A nanobody against a MarR family transcriptional regulator

This site on a MarR family transcriptional regulator from Pseudomonadota poses a problem of mixed chemistry. Its loops and helices place charged side chains beside prolines and small aliphatic groups, so a binder must cover nonpolar surface without stranding charges away from water. All structures and binding outcomes here are computed, not measured.

Target sequence: MFTVQRIYAYRPDPEQTAVFIDRLYPRGIRKEVFATALWLKDITPSANLRRWYHENPAEHFDGFVSRYHEELHGDTEQTAIRQLLELERQHGSILLLTAVKDPHHSHVSALEQFLGTSFEYRD

Starting nanobody: QVQLVESGGGLVQAGDSLRLSCAASGRTLSFFVMGWFRQAPGKERERVASILVAIGLTDYADSVKGRFTISRDNAKRTLYLQMNTLKPEDTAVYYCAARASITSLYWGQGTQVTVSS

In silico complex, binder last:
């Protein structure tokens, strides 16, 4: 099972297996807190795609999702996906952390669509 | 062969205090996140408190804030839970848990805390 939480609400605890799924280091997060999560950079959208999306988010979102799904078929991204799914198999529950303000309209929801599974979004 | 061992549970009256301890036995490991959990009969296990060992950052379940304190003695490598103003609803088996890595999670066997009204 995957649960999505903004990293700013994250409180490390020993039962949680936490994975951070943004490309950039989250501003304002202490290094000791961040170190408790696996940074799975290779599952994230490329820097070029992220930059293109941010030029016009409202108009570019559908294209962003399509292009991100194309990137997720790459060898590097597939290796990251297998790593994530193996962690879920081993631990049963994975906490996905993001700095994104609206995870429902982001690479997080696009990843959810690609994996064909439901994420539980936590406030 | 790392085993976490809880102690300090027992039967007390409402309003009393208890202090739980958790120590590792066997091979020495460096834990980076530790915590206390509890499970009452017929209920799911819930988080009580956690501590990020490197900086002492703590977090508490709302139901215990202001009454319970998590702490660690680095010299003795022992985790504590100070439980003040105990209530009957605090009755549960209390478990210590700790991570040595993102993938290595250890649990204790639990210690019973019973709070009579």

Numbering is sequential along each chain, without an antibody scheme. Every edit is in the binder, and each variant is compared with the template, the best design so far.

Introduced into the starting template, F32L in CDR1, L52G and A54L in CDR2, and L105V in CDR3 produce a large predicted loss in binding. In the template, binder F32 rests on target T36, L52 on target E32 and V33, and L105 on target P14, while A54 grazes target E32. The variant has no reliable pose. Shrinking these nonpolar side chains may hollow out the interface, but no edit can be singled out.

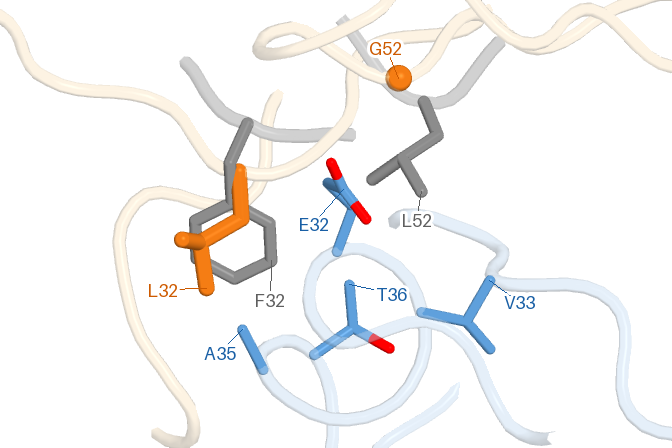
L52G and F32L near target E32, V33 and T36, with old side chains gray, new ones orange and target residues blue. Dashes in these pictures mark polar contacts in a single prediction; the description keeps to bonds found in a majority of the models.

The D59A change in CDR2 is predicted to be roughly neutral for binding. Alanine still touches target R11 but cannot make the aspartate's salt bridge. The ion pair apparently adds little, perhaps because water competes for both charges. The template keeps D59.

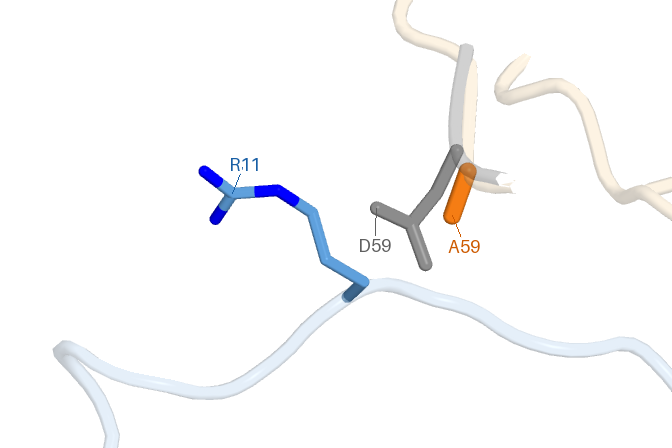
D59A beside target R11.

If V33P goes ahead in CDR1, the template is expected to be outperformed as a binder. Like valine, proline lies against target P12, D13, P14 and T36. Binder L52 now also reaches target T36, and L57 meets target R11. The compact ring may settle the neighboring side chains against the target. This variant becomes the template.

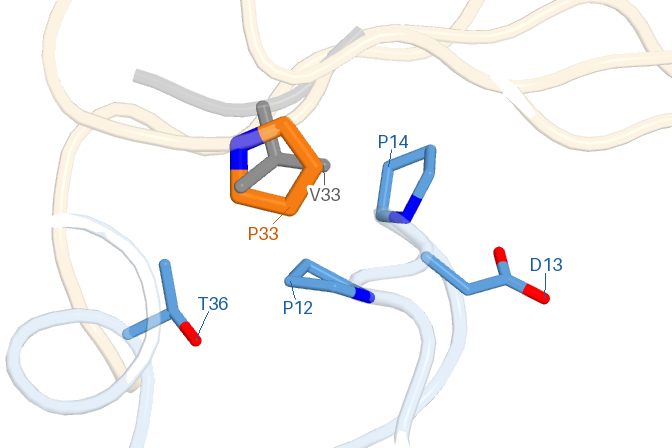
V33P against target P12, D13, P14 and T36.

Together, F32I and G35N in CDR1 with I102F and T103E in CDR3 produce a large computed loss in binding. Beforehand, binder F32 touches target T36 and I102 covers target A37 and L38, while G35 skims target P14 and T103 skims target L87 and H91. No dependable pose remains. Added bulk or a charge near leucine could be responsible.

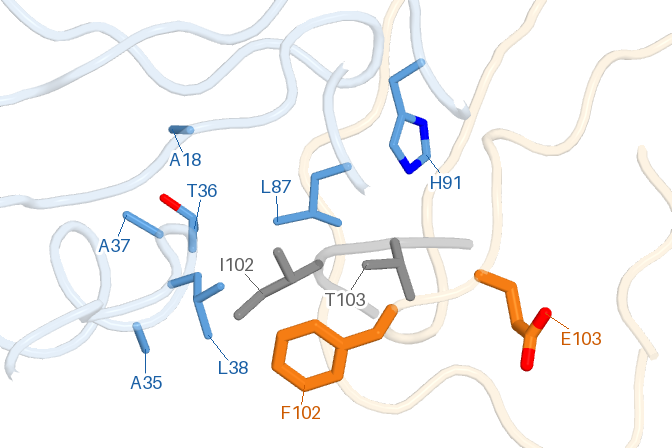
I102F and T103E laid onto the earlier pose, near target A37, L38, L87 and H91.

The M34F change in CDR1 is predicted to hurt binding severely. Methionine only brushes target P14, yet with phenylalanine the complex cannot be modelled reliably. This position usually points into a nanobody's core, so a rigid ring may displace the neighboring binding residues.

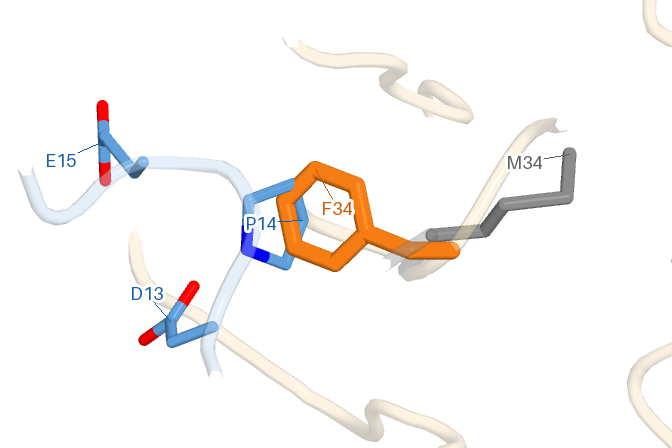
M34F laid onto the earlier pose, near target D13, P14 and E15.

If I55Q goes ahead in CDR2, the template is expected to remain by far the better binder. Isoleucine lies against target R30 and E32, whereas the glutamine variant finds no credible pose. Charged residues have nonpolar stems, and these probably suit a branched hydrocarbon better than an amide.

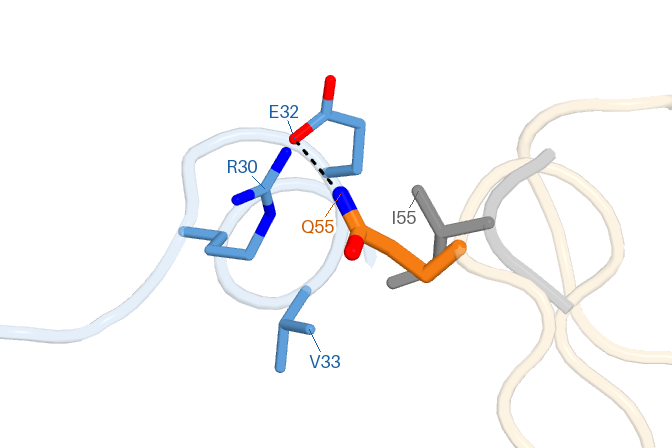
I55Q near target R30, E32 and V33.

Introduced into the template's CDR1, P33I produces a predicted loss in binding. Isoleucine keeps target P12, D13 and P14 but loses T36. Binder L52 also leaves target T36 and L57 leaves target R11, although D59 regains its salt bridge there. Isoleucine may be too large for a space that accepts proline or valine.

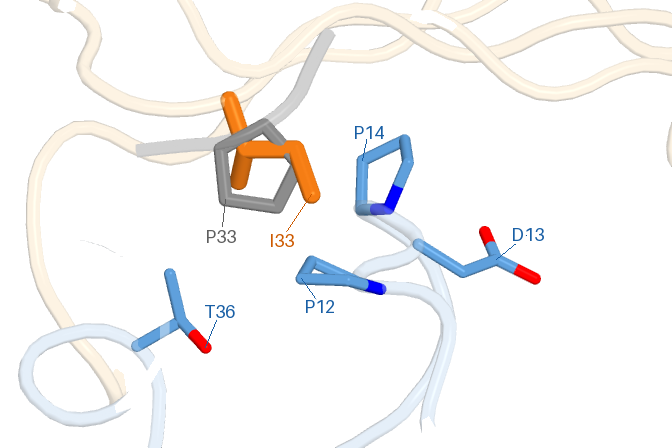
P33I against target P12, D13, P14 and T36.

The paired CDR3 changes I102P and S104K are predicted to help binding. Proline retains target A37 and L38 and adds T36, while position 104 has no persistent contact before or after. Binder T58 gains a backbone hydrogen bond to target R11, D59 pairs with that arginine, and R99 leans on target T17. Binder S50, L57 and A97 lose contacts with target P12, R11 and P14, respectively. Proline may stiffen the loop usefully, though its effect is not separated from lysine's. Both edits enter the template.

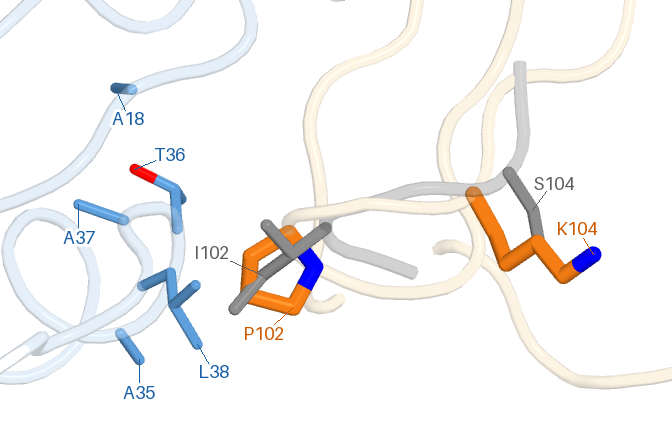
I102P and S104K, with target T36, A37 and L38.

If T28D and P33V go ahead in CDR1, the template is expected to be much the better binder. Position 28 stays clear of the target, and valine holds target D13 and P14 but gives up P12 and T36. Binder I55 loses target R30, and T58 its hydrogen bond, despite new contacts from F32, L52 and A97. The interface seems to shift, but neither edit is isolated.

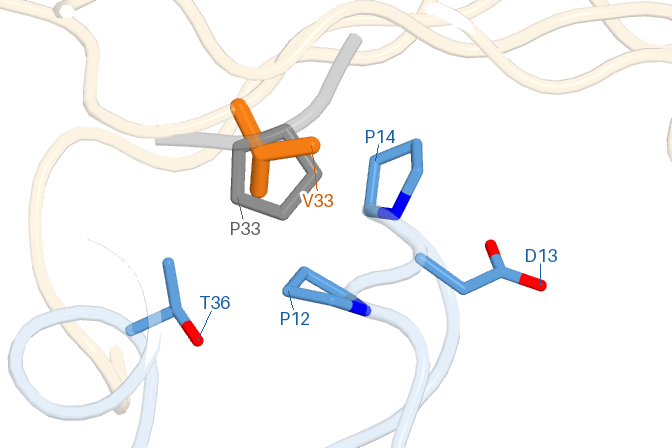
P33V with target P12, D13, P14 and T36.

Introduced together, F32L in CDR1 and L105Q in CDR3 produce a large modelled loss in binding. Phenylalanine's contact with target T36 dwindles to a graze, as does position 105's contact with target P14. Binder R99 loses its hydrogen bond to target T17 while gaining one to the backbone of target E15. Loosening both loops at once may explain the loss.

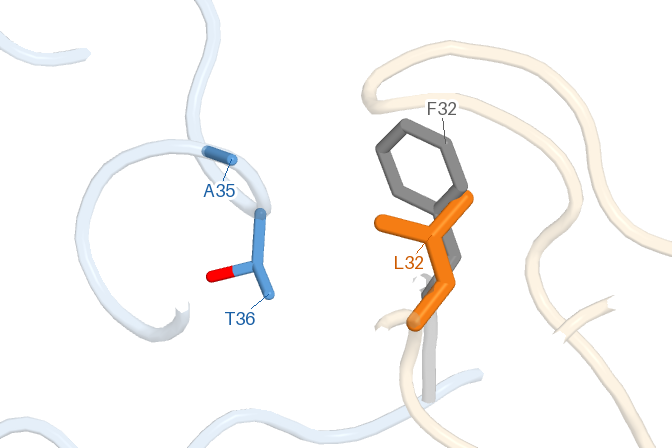
F32L near target A35 and T36.

The S30E and L105Q changes, in CDR1 and CDR3, are predicted to hurt binding badly. Binder S30 has no lasting contact, L105 rests on target P14, and the variant cannot be placed with confidence. An added negative charge may sit poorly near this acidic site, but the contacts do not establish a cause.

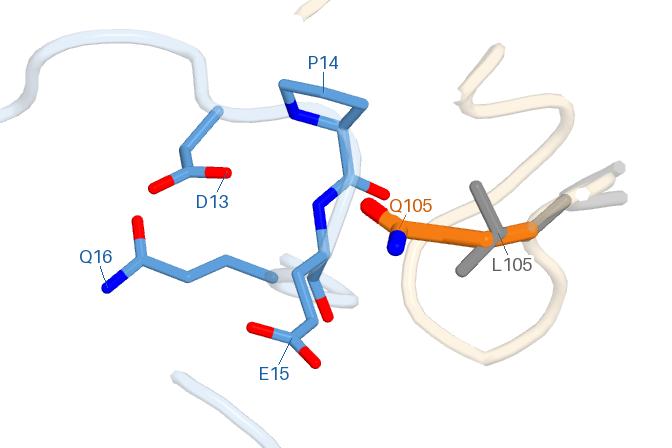
L105Q laid onto the earlier pose, near target P14 and E15.

If F32L goes ahead with L52G, I55V and L57A in CDR2, the template is expected to bind far better than the variant. In the template, binder F32 meets target T36, L52 target V33 and T36, and I55 target R30 and E32, with L57 just reaching target R11 and P12. Every edit removes nonpolar bulk, which plausibly explains why no convincing pose survives.

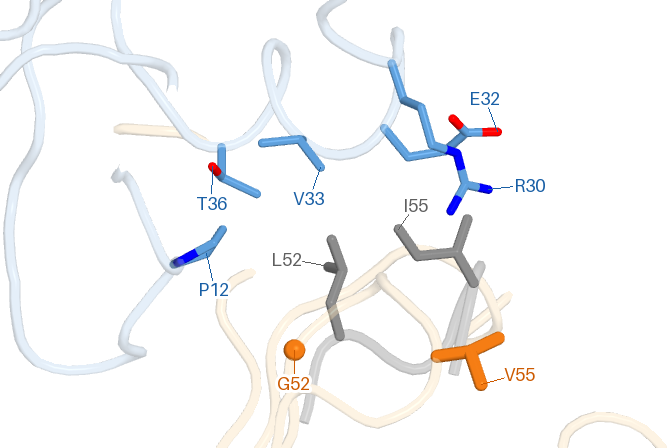
L52G and I55V near target R30, E32, V33 and T36.

Introduced into the template, L57E in CDR2 and T103L in CDR3 produce a predicted loss in binding. Glutamate, like the leucine before it, only skirts target R11 and P12, forming no salt bridge. Binder L103 keeps threonine's contact with target L87 but lacks its backbone hydrogen bond to target H91, and R99 loses its packing against target T17. A shifted CDR3 may be the cost.

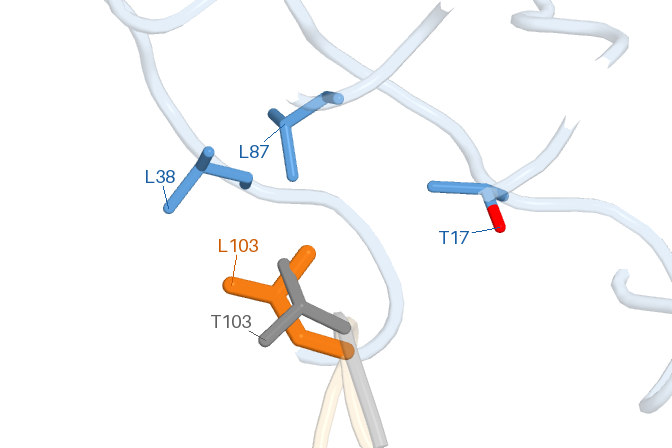
T103L with target T17, L38 and L87.

The F32L and P33V changes in CDR1 are computed to be about neutral for binding. Leucine keeps target T36, while valine loses it but holds target P12, D13 and P14. Binder A54 gains target E32, A97 gains target P14, and R99 bonds to the backbone of target E15. These gains seem to offset the loss of binder L52's contact with target T36 and of T58's hydrogen bond. The template stays.

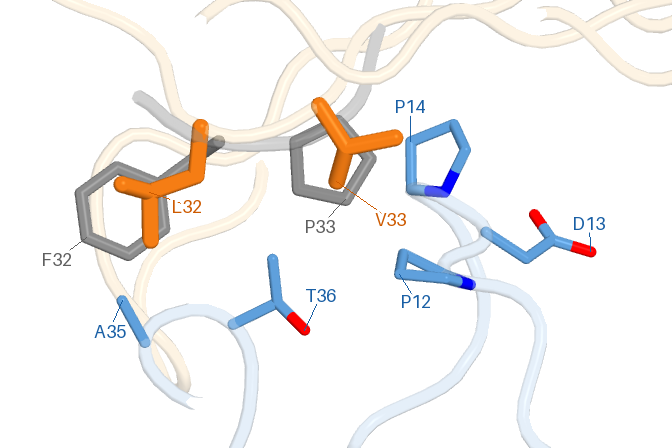
P33V and F32L with target P12, D13, P14 and T36.

If F32L and P33V go ahead with A100V and L105Q in CDR3, the template is expected to be outperformed. Binder L32 and V33 preserve their predecessors' contacts, including target T36. Glutamine moves position 105 from target P14 to E15, a more polar partner, and position 100 remains without a steady contact. Binder L52 and A54 gain target E32 and A97 gains target P14, while L52 leaves target T36 and T58's bond is lost. Comparison with the preceding variant points to the CDR3 pair, without separating its members. Since L105Q also appears in two much poorer variants, context seems to matter. All four edits enter the template.

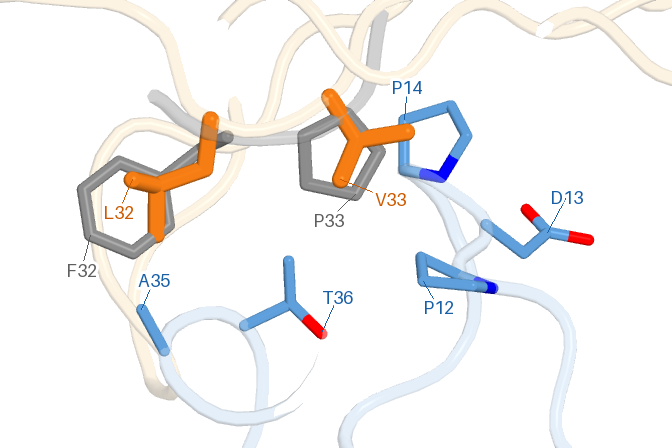
P33V and F32L alongside target P12, D13, P14, A35 and T36.

Introduced together, D59S in CDR2 and A98L, P102M and T103V in CDR3 produce a large predicted loss in binding. In the template, binder D59 pairs with target R11, A98 brushes target P14, P102 covers target T36 through L38, and T103 engages target L87 and H91. The variant has no trustworthy pose. Because alanine was tolerated at 59, a disturbed CDR3 is the likelier cause.

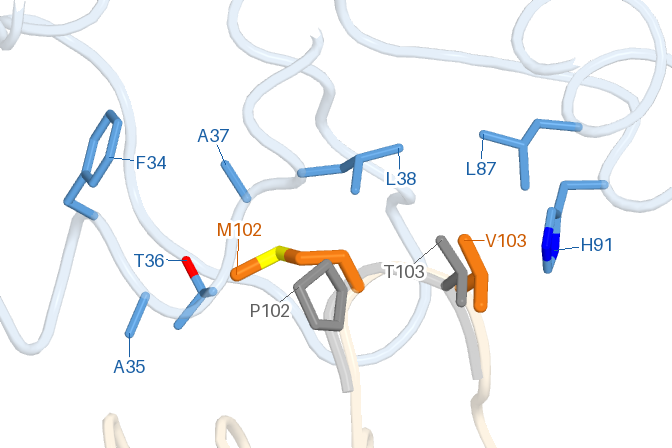
P102M and T103V laid onto the earlier pose, near target T36, A37, L38, L87 and H91.

The best design overall carries F32L, A100V, I102P, S104K and L105Q, with valine restored at 33. Its interface is modelled with confidence, and it is predicted to bind far better than the starting nanobody.

Final sequence: QVQLVESGGGLVQAGDSLRLSCAASGRTLSFLVMGWFRQAPGKERERVASILVAIGLTDYADSVKGRFTISRDNAKRTLYLQMNTLKPEDTAVYYCAARVSPTKQYWGQGTQVTVSS

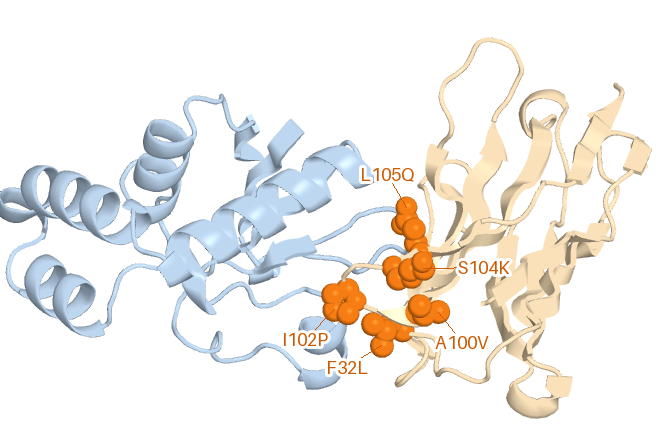
The final complex, with the target pale blue, the binder pale orange and side chains that differ from the start as orange spheres.

The predictions favor close coverage of the target loop from P12 to E15. Binder position 33 suits compact proline or valine, depending on its neighbors, while F37 and A97 flank target P14. Binder R99 supplies hydrogen bonds to this loop's backbone and to target T17. Target E15 is met by R45, W107 and Q105, though that glutamine appears favorable only in combination.

Around target R30 through L38, the predictions favor nonpolar side chains: phenylalanine or leucine at binder position 32, leucine at 52, isoleucine at 55 and, in the best design, proline at 102. Binder T103 extends the interface to target L87 and H91, whereas the salt bridge from D59 to target R11 appears optional. The clearest edits to avoid are isoleucine at 33, phenylalanine at 34 and glutamine at 55. Glycine at 52 and added acidic residues also look unpromising, although they are tested only alongside other edits.